An aspartate on a helix of coenzyme PQQ synthesis protein D, from Verrucomicrobiota, marked this binding site. It set a negative charge beside a hydrophobic patch, with the edge of a strand lying beyond. The binder was a nanobody of 125 residues. Every structure and binding effect described here was a computational prediction, not a measurement.

Target sequence: MSSLPSPPVTTPRYRIRESVLHTRLETESVLLDLDSGRYFSLNSVGSRIWDRLAEGPRTIDDLLFEITKEYEVSPEQAEPDLLALLQELVRHKLLEPTDS

Starting nanobody: QVQLQESGGGLVQAGGSLRLSCAASGHTFSDYAMGWFRQAPGKEREFVGAIRRDGGSTSYADSVKDRFTISRDNAKNTVYLEMNNLKPEDTAVYYCAAGLLGYIDYSDPENYAYWGQGTQVTVSS

Structure prediction before any mutation:
């Protein structure tokens, strides 16, 4: 039995930082980071992803499954953009990766 | 991953007009906020204008207000910058940028996740 050559990594989970409040305005989610006092908004797809994250920590694979189930996109098309969104949310200190 | 490609740059006489296009490709999310920035040689990158994804509200730098117009065609995943009454000081490389997050400060380049390679606009006197 052989395995594909791949790095041995744990897929990180992402969770919403405690300082971030969320509300819905029409078709957008609006985030307020209480630590920085900054506002952010998410488009409709980002709002759906945030809703899943609000239920608890998620891996990129968890979120990718939800996106491909709900939208007419392939995983290959969705994954780079989902990763970019998650990285932006981490960069702005709205999400944080977690070990568990 | 989103890829952005600007086009429509070139040489134009002062007082003339150009229309730049920025086509987004390789994406799964059609609703990006789009910004235009420019950079002249030896200067810092400068905000030109932005268009929000919902309903398309726009904002502009004071230096281009009333001369530049941003519009978008979501069916083509393309944003346009119509530049009228061009001046030599508008000479720069123009970059389009796409933001995954809606943001209050669309003039801040750090709020944009994707950037095009730029297109040169040269305005001769």
């Amino acid at each position: 039995m052989s395995s594909l050559p791949s790095p041995p990594v744990t897929t990180p989970r992402y969770r919403i930082r405690e300082s971030v409040l969320h509300t819905r305005l029409e078709t957008e989610s609006v985030l307020l980071d209480l630590d920085s006092g900054r506002y952010f908004s998410l488009n409709s797809v980002g709002s759906r992803i945030w809703d899943r994250l609000a239920e608890g920590p998620r891996t990129i694979d968890d979120l990718l499954f939800e996106i491909t189930k709900e939208y007419e996109v392939s995983p290959e098309q969705a994954e780079p953009d989902l990763l970019a969104l998650l990285q932006e949310l981490v960069r702005h200190k709205l999400l944080e990766p977690t070990d568990s | 991953q989103v890829q952005l490609q600007e086009s429509g740059g070139g040489l134009v006489q002062a007082g003339g007009s150009l229309r730049l296009s920025c086509a987004a490709s390789g994406h799964t999310f059609s609703d990006y906020a789009m910004g235009w920035f420019r950079q002249a040689p030896g200067k810092e990158r400068e905000f030109v204008g932005a268009i929000r994804r919902d309903g398309g509200s726009t904002s502009y730098a004071d230096s281009v207000k009333d001369r530049f117009t941003i519009s978008r065609d979501n069916a083509k995943n393309t944003v346009y910058l119509e530049m009228n009454n061009l001046k030599p000081e508008d000479t720069a490389v123009y970059y389009c940028a796409a933001g995954l997050l809606g943001y209050i400060d669309y003039s801040d380049p750090e709020n944009y996740a994707y950037w095009g390679q730029g297109t040169q606009v040269t305005v001769s006197s």

Numbering ran sequentially along each chain, without an antibody scheme. At the start, the binder's CDR1 lay against that aspartate, Asp81, and target Asn43 and Val45. In CDR3, Leu100 and Leu101 rested on the target helix, while Gly102 hydrogen-bonded, backbone to backbone, with the target strand at Ser41. Each variant was made from the parent, the best design up to that point.

With Phe29Gly in CDR1 and Asn111Asp in CDR3, the binder was predicted to bind more tightly. Phe29 had rested against target Val45 and Asp81, whereas glycine made a backbone hydrogen bond to target Asn43. Residue 111 stayed peripheral. A more flexible CDR1 may have fitted better, although neither edit was tested alone. Both were carried forward.

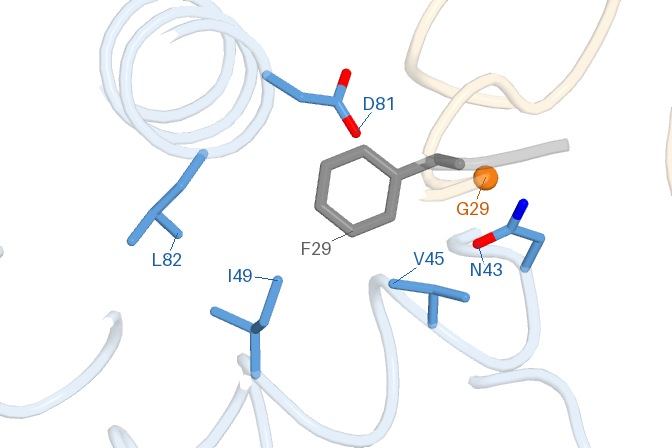
Phe29Gly near target Asn43, Val45 and Asp81, with the old side chain gray, the new residue orange and target residues blue. Here and below, any dashes link polar atoms that lie close in one sampled model; the text counts only contacts that most of the models share.

Ser30Gly in CDR1 and Tyr103Pro in CDR3 left a far weaker predicted binder, with no reliable placement on the target, and the parent was kept. Ser30 had made only glancing contact, but Tyr103 had lain along target Tyr39, Phe40 and Ser41. Proline lacks both an aromatic ring and a backbone NH, so it may have suited this strand poorly.

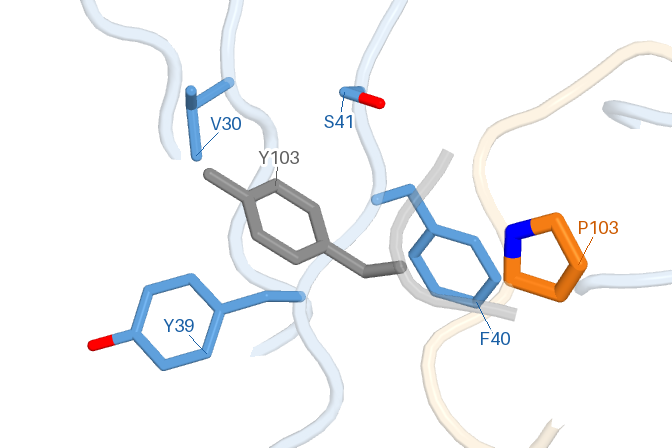
Tyr103Pro beside target Tyr39, Phe40 and Ser41.

After His27Tyr and Asp31Thr in CDR1, the complex was expected to form far more readily. Histidine had only brushed the helix, while the larger tyrosine lay against target Val73, Gln77, Ala78 and Asp81. Threonine kept the backbone bond to target Asn43 and removed a negative charge, perhaps useful at a site with several acidic residues. Binder Ser30 and Tyr103 also gained hydrogen bonds to target Asp81 and Glu88, respectively. This variant became the parent.

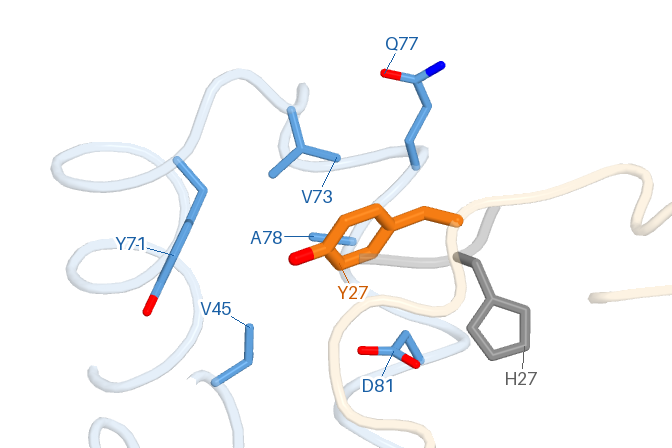
His27Tyr among target Val73, Gln77, Ala78 and Asp81.

Ser30Gly with Tyr114Gly in CDR3 was computed to be roughly neutral for binding, and was not adopted. Position 30 lost its hydrogen bonds to target Asp81 and its contact with Val45 and Leu85. Position 114 left target Ala84, and binder Tyr27 lost much of its packing. The contacts did not explain why these losses cost so little.

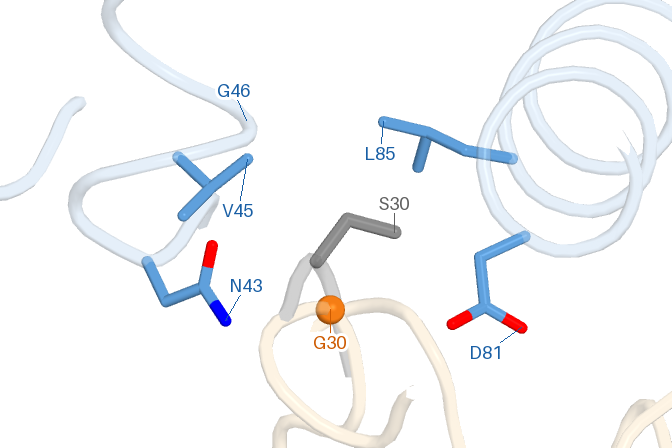
Ser30Gly near target Val45, Asp81 and Leu85.

For Thr28Ser and Ser30Phe in CDR1, predicted affinity improved. Phenylalanine gave up serine's hydrogen bonds to target Asp81 but reached into a hydrophobic pocket formed by Val45, Ile67, Leu82 and Leu85. Binder Val2 and Tyr114 now bonded to Asp81. Since residue 28 went from marginal contact to no steady contact, burial of the ring was the likelier cause. Both edits entered the parent.

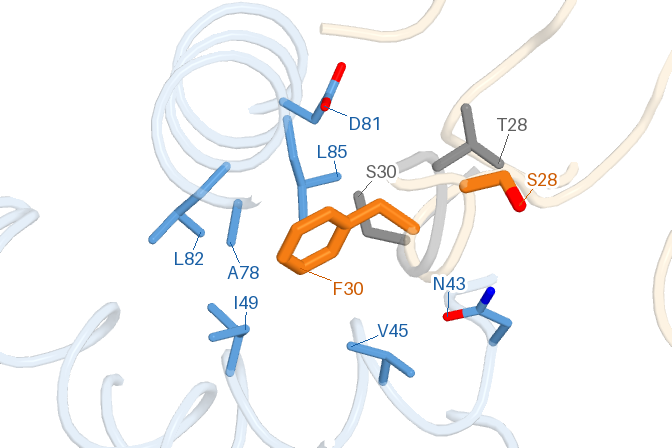
Ser30Phe and Thr28Ser with target Val45, Asp81, Leu82 and Leu85.

The form carrying Tyr27Lys and the CDR2 edit Asp54Asn performed far worse than the parent in the predictions, and was dropped. Lysine only grazed target Asp81, losing tyrosine's hold on Val73 and Ala78. Asparagine removed a negative charge near target Glu28, but any relief from repulsion seemed too small to compensate.

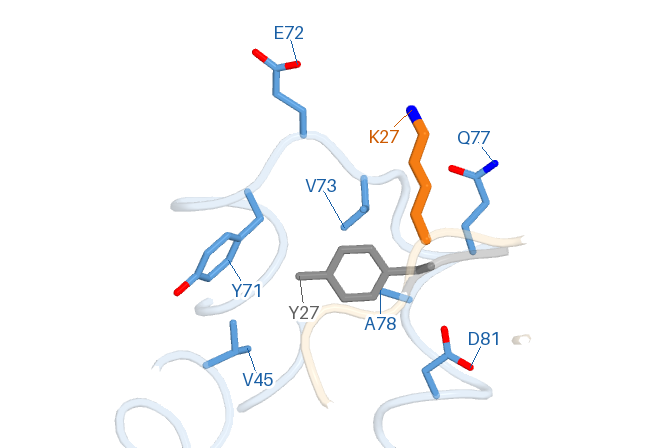
Tyr27Lys near target Val73, Ala78 and Asp81.

With Tyr32Ala in CDR1 and Asp54Ala, the modelled binder held the target far less tightly, so the parent stood. Tyr32 had hydrogen-bonded to target Glu28 and covered Ser41, Leu42 and Asn43, a surface that alanine could hardly reach. Ala54 touched Glu28 without charge repulsion, which pointed to the missing tyrosine as the probable cost.

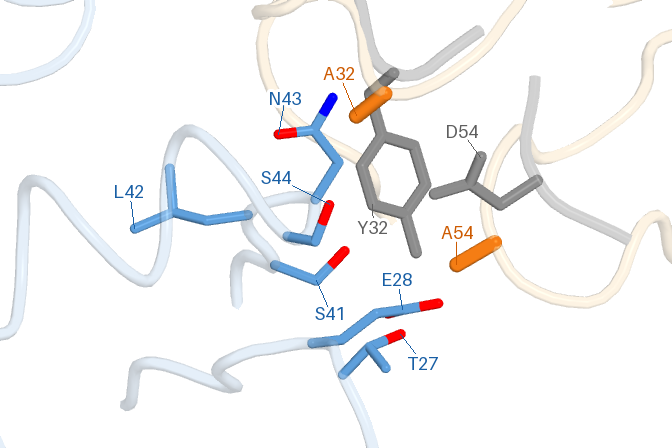
Tyr32Ala and Asp54Ala with target Glu28, Ser41, Leu42 and Asn43.

Tyr27Asn and Gly102Ile made the nanobody a much weaker binder by prediction, and neither was kept. The short, polar asparagine lost target Val73 and Ala78. Isoleucine preserved the backbone bond to target Ser41, but its branched side chain found no new contact.

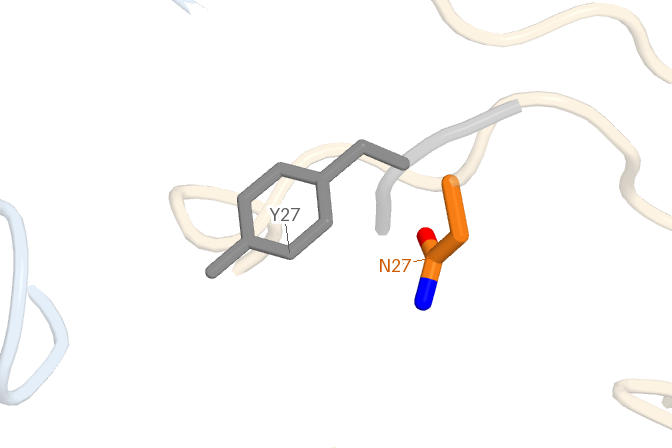
Tyr27Asn, with the old binder overlaid on the new pose.

Once the binder carried Thr31Asn and Leu101His, its complex was predicted to form far less readily, and the variant was set aside. Asn31 gained hydrogen bonds to target Glu28 and Ser41, while residue 101 moved from target Leu89 to Phe40. The whole binder shifted, and its Tyr27 lost target Val73. New hydrogen bonds apparently could not replace the original hydrophobic fit.

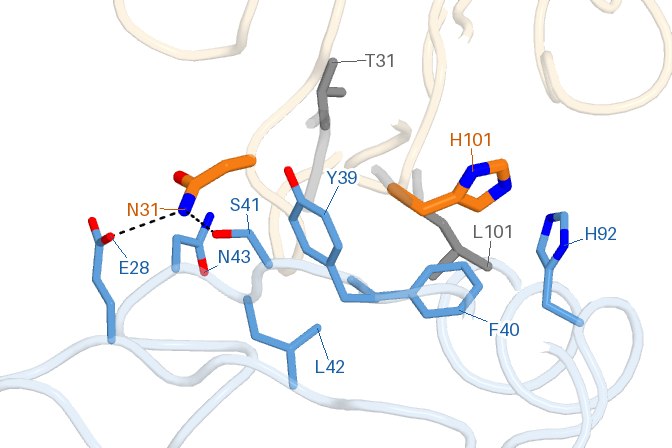
Leu101His and Thr31Asn near target Glu28, Phe40 and Ser41, with the old binder overlaid on the new pose.

Gly102Met with Tyr103Leu was computed to be strongly detrimental, and was discarded. Methionine retained the backbone bond to target Ser41. Tyr103 had touched target Phe40 and hydrogen-bonded to His92, whereas leucine, lacking a hydroxyl, lay along Arg38, Tyr39 and Phe40. Either the lost link to His92 or the bulk at 102 could have mattered.

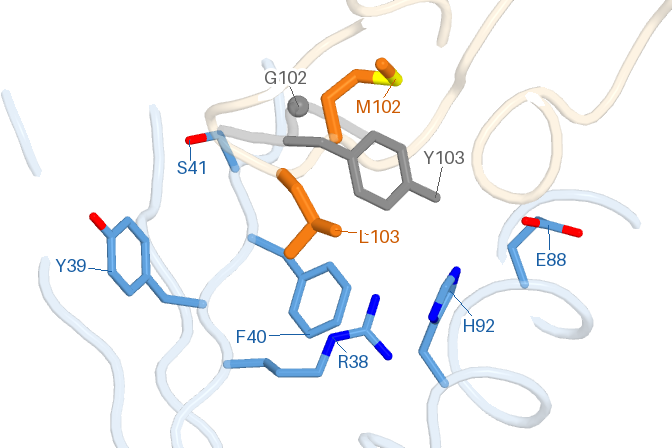
Tyr103Leu and Gly102Met with target Arg38, Phe40, Ser41 and His92.

For Gly29Ala and Gly102Met, predicted affinity fell sharply, leaving the parent in place. Both residues kept their backbone bonds, and alanine added contact with target Val45, although the binder's N-terminus lost target Pro80 and Asp81. The local contacts offered no clear explanation. One or both loops may have needed the backbone freedom of glycine.

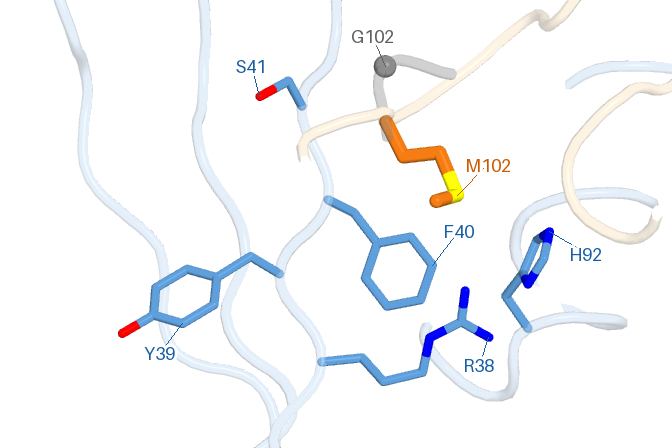
Gly102Met beside target Phe40, Ser41 and His92.

The Phe30Tyr and Tyr103Arg form was modelled about on a par with the parent, and did not replace it. Tyr30 stayed in the pocket, adding target Ile49 and a hydrogen bond to the Ala78 backbone. Arg103 bonded to the backbone of target Tyr39, but lost His92 and approached the positively charged Arg38. Both edits may have been tolerated, or a gain may have offset a loss.

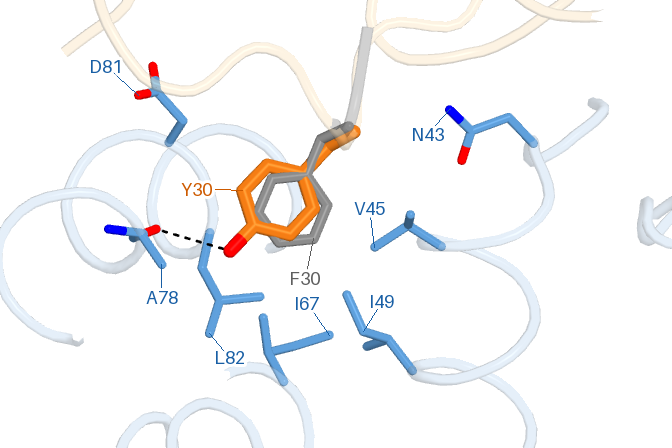
Phe30Tyr among target Val45, Ile49, Ile67, Ala78 and Leu82.

With Phe30Thr and Leu101Glu, the binder was expected to bind far less tightly, and the edits were dropped. No dependable pose emerged. Judging from the parent, threonine was probably too small to fill the pocket, and glutamate would have brought a charge toward the target's nonpolar Leu89.

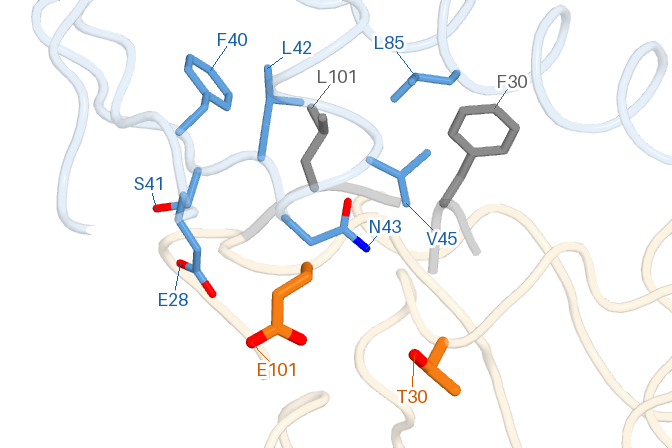
Phe30Thr and Leu101Glu near target Phe40, Val45 and Leu85, with the variant overlaid on the parent's pose.

Tyr27Gly and the CDR3 edit Ile104Trp left a far weaker computed binder, which was not retained. Glycine had no side chain to cover target Val73 and Ala78, and the bulky tryptophan lost isoleucine's contact with target Tyr39. New hydrogen bonding from binder Ser28 to target Asp81 apparently did not make up the difference.

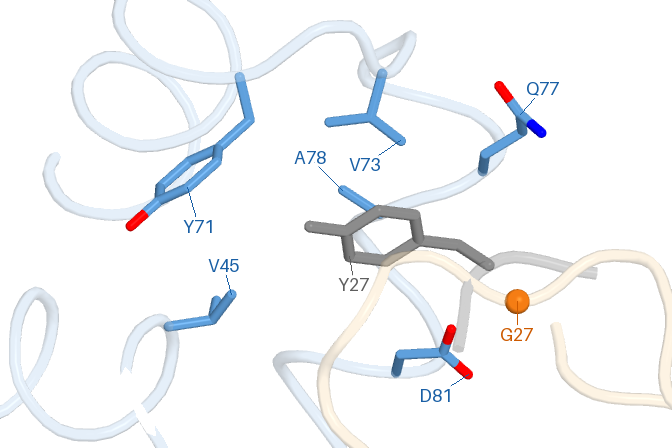
Tyr27Gly near target Val73, Ala78 and Asp81.

After Tyr27Ser and Asp111Ile, the complex was predicted to form less readily, and the parent remained. Serine lost target Val73 and Ala78, and binder Phe30 slipped from target Ile67. Isoleucine gained a hydrophobic contact with target Phe40, which may have softened the loss.

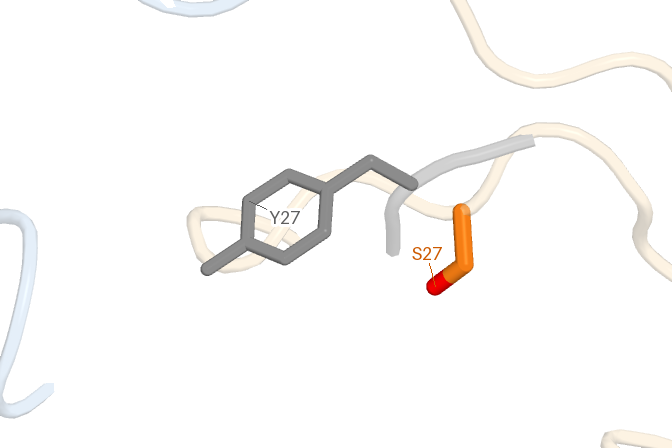
Tyr27Ser, with the old binder overlaid on the new pose.

Leu101Tyr with Gly102Ala was modelled as highly detrimental to binding, and was passed over. Tyrosine hydrogen-bonded to target Glu88 and His92 but left Leu89, while binder Tyr103 lost His92 and Ile104 lost target Tyr39. Alanine kept the backbone bond to target Ser41. Extra bulk at either position may have displaced its CDR3 neighbours.

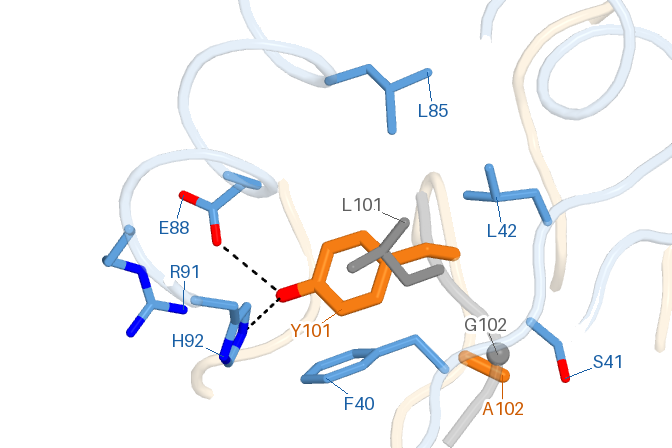
Leu101Tyr and Gly102Ala with target Phe40, Ser41, Glu88 and His92.

For Thr31Asn and Leu101Gln, expected affinity was severely compromised, and neither edit was kept. The binder could not be placed reliably, so its new contacts were unknown. Polar glutamine was plausibly a poor partner for target Leu89, though Asn31 could also have contributed.

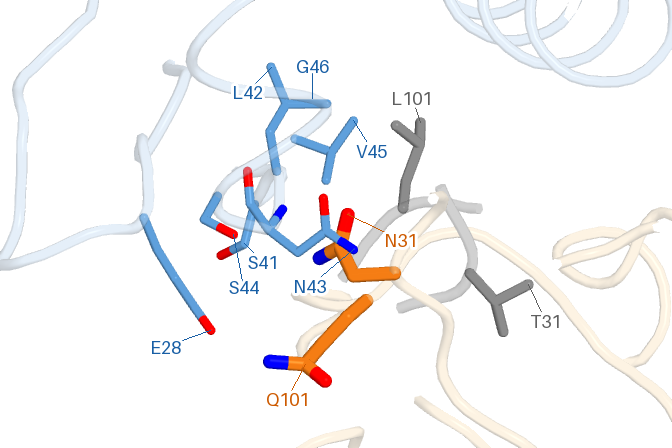
Leu101Gln and Thr31Asn near target Glu28, Ser41 and Asn43, with the variant overlaid on the parent's pose.

The Leu100Phe and Gly102Asn form fared far worse than the parent in the predictions, and was set aside. Phenylalanine kept target Ala84 and Leu85 and added Glu88, and asparagine kept the bond to target Ser41. Binder Tyr103 lost its hydrogen bond to target His92, but such modest changes hardly explained so large a drop.

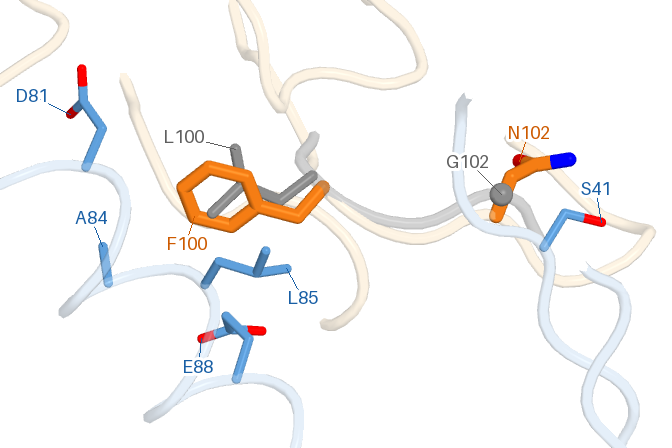
Leu100Phe and Gly102Asn with target Ser41, Ala84, Leu85 and Glu88.

With Tyr27Ser and Tyr32Gln, the binder was computed to bind far less tightly, and the parent was kept. Serine again lost target Val73 and Ala78. Glutamine hydrogen-bonded to target Glu28 and Ser41 and still touched Leu42 and Asn43. The fall exceeded that of the earlier Tyr27Ser variant, hinting that the ring at 32 mattered, although the differing partner edits left this uncertain.

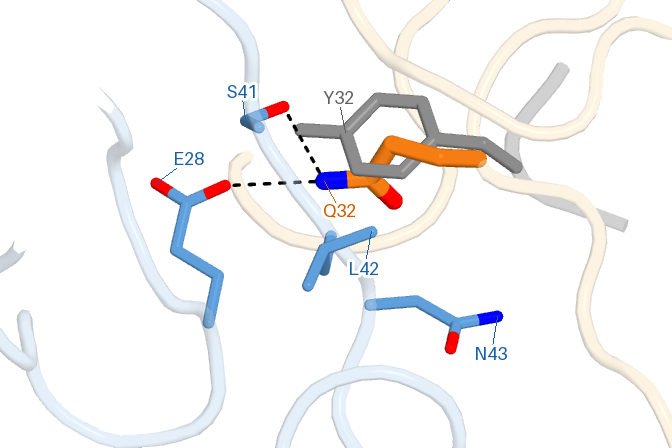
Tyr32Gln with target Glu28, Ser41, Leu42 and Asn43.

The best design overall carried His27Tyr, Thr28Ser, Phe29Gly, Ser30Phe, Asp31Thr and Asn111Asp. It was predicted to bind far better than the starting nanobody, through a confidently modelled interface.

Final nanobody: QVQLQESGGGLVQAGGSLRLSCAASGYSGFTYAMGWFRQAPGKEREFVGAIRRDGGSTSYADSVKDRFTISRDNAKNTVYLEMNNLKPEDTAVYYCAAGLLGYIDYSDPEDYAYWGQGTQVTVSS

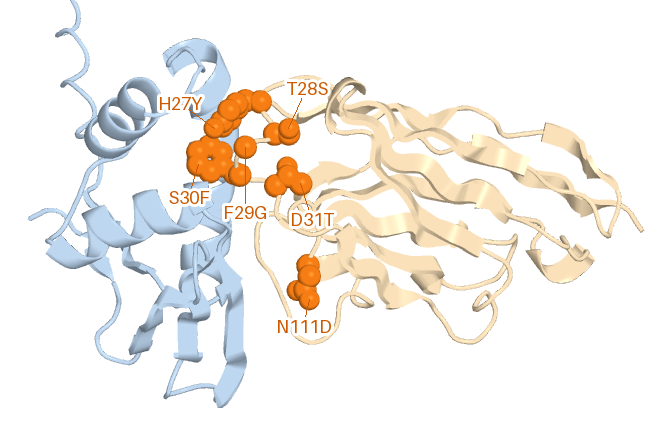
The whole final complex, with the target pale blue, the binder pale orange and side chains that differ from the start as orange spheres.

Against this target, the predictions favored an aromatic CDR1. Binder Tyr27 covered target Val73 and Ala78, Phe30 filled the pocket beside Asp81, and Tyr32 spanned Ser41 to Asn43 while bonding to Glu28. Tyrosine also appeared acceptable at 30. Polar contacts surrounded these rings: the backbones of binder Gly29 and Thr31 met target Asn43, binder Val2 and Tyr114 bonded to Asp81, and binder Arg52 formed a salt bridge with Glu28.

In CDR3, the predictions favored leucines at 100 and 101 against target Ala84, Leu85 and Leu89, glycine at 102 against Ser41, and a large side chain able to hydrogen-bond at 103 beside Phe40. Because edits came in pairs, each preference remained an inference. The recurring changes to avoid were removing the ring at 27 or 32, putting a polar or aromatic residue at 101, and adding a side chain at 102, even where the variant gained new contacts.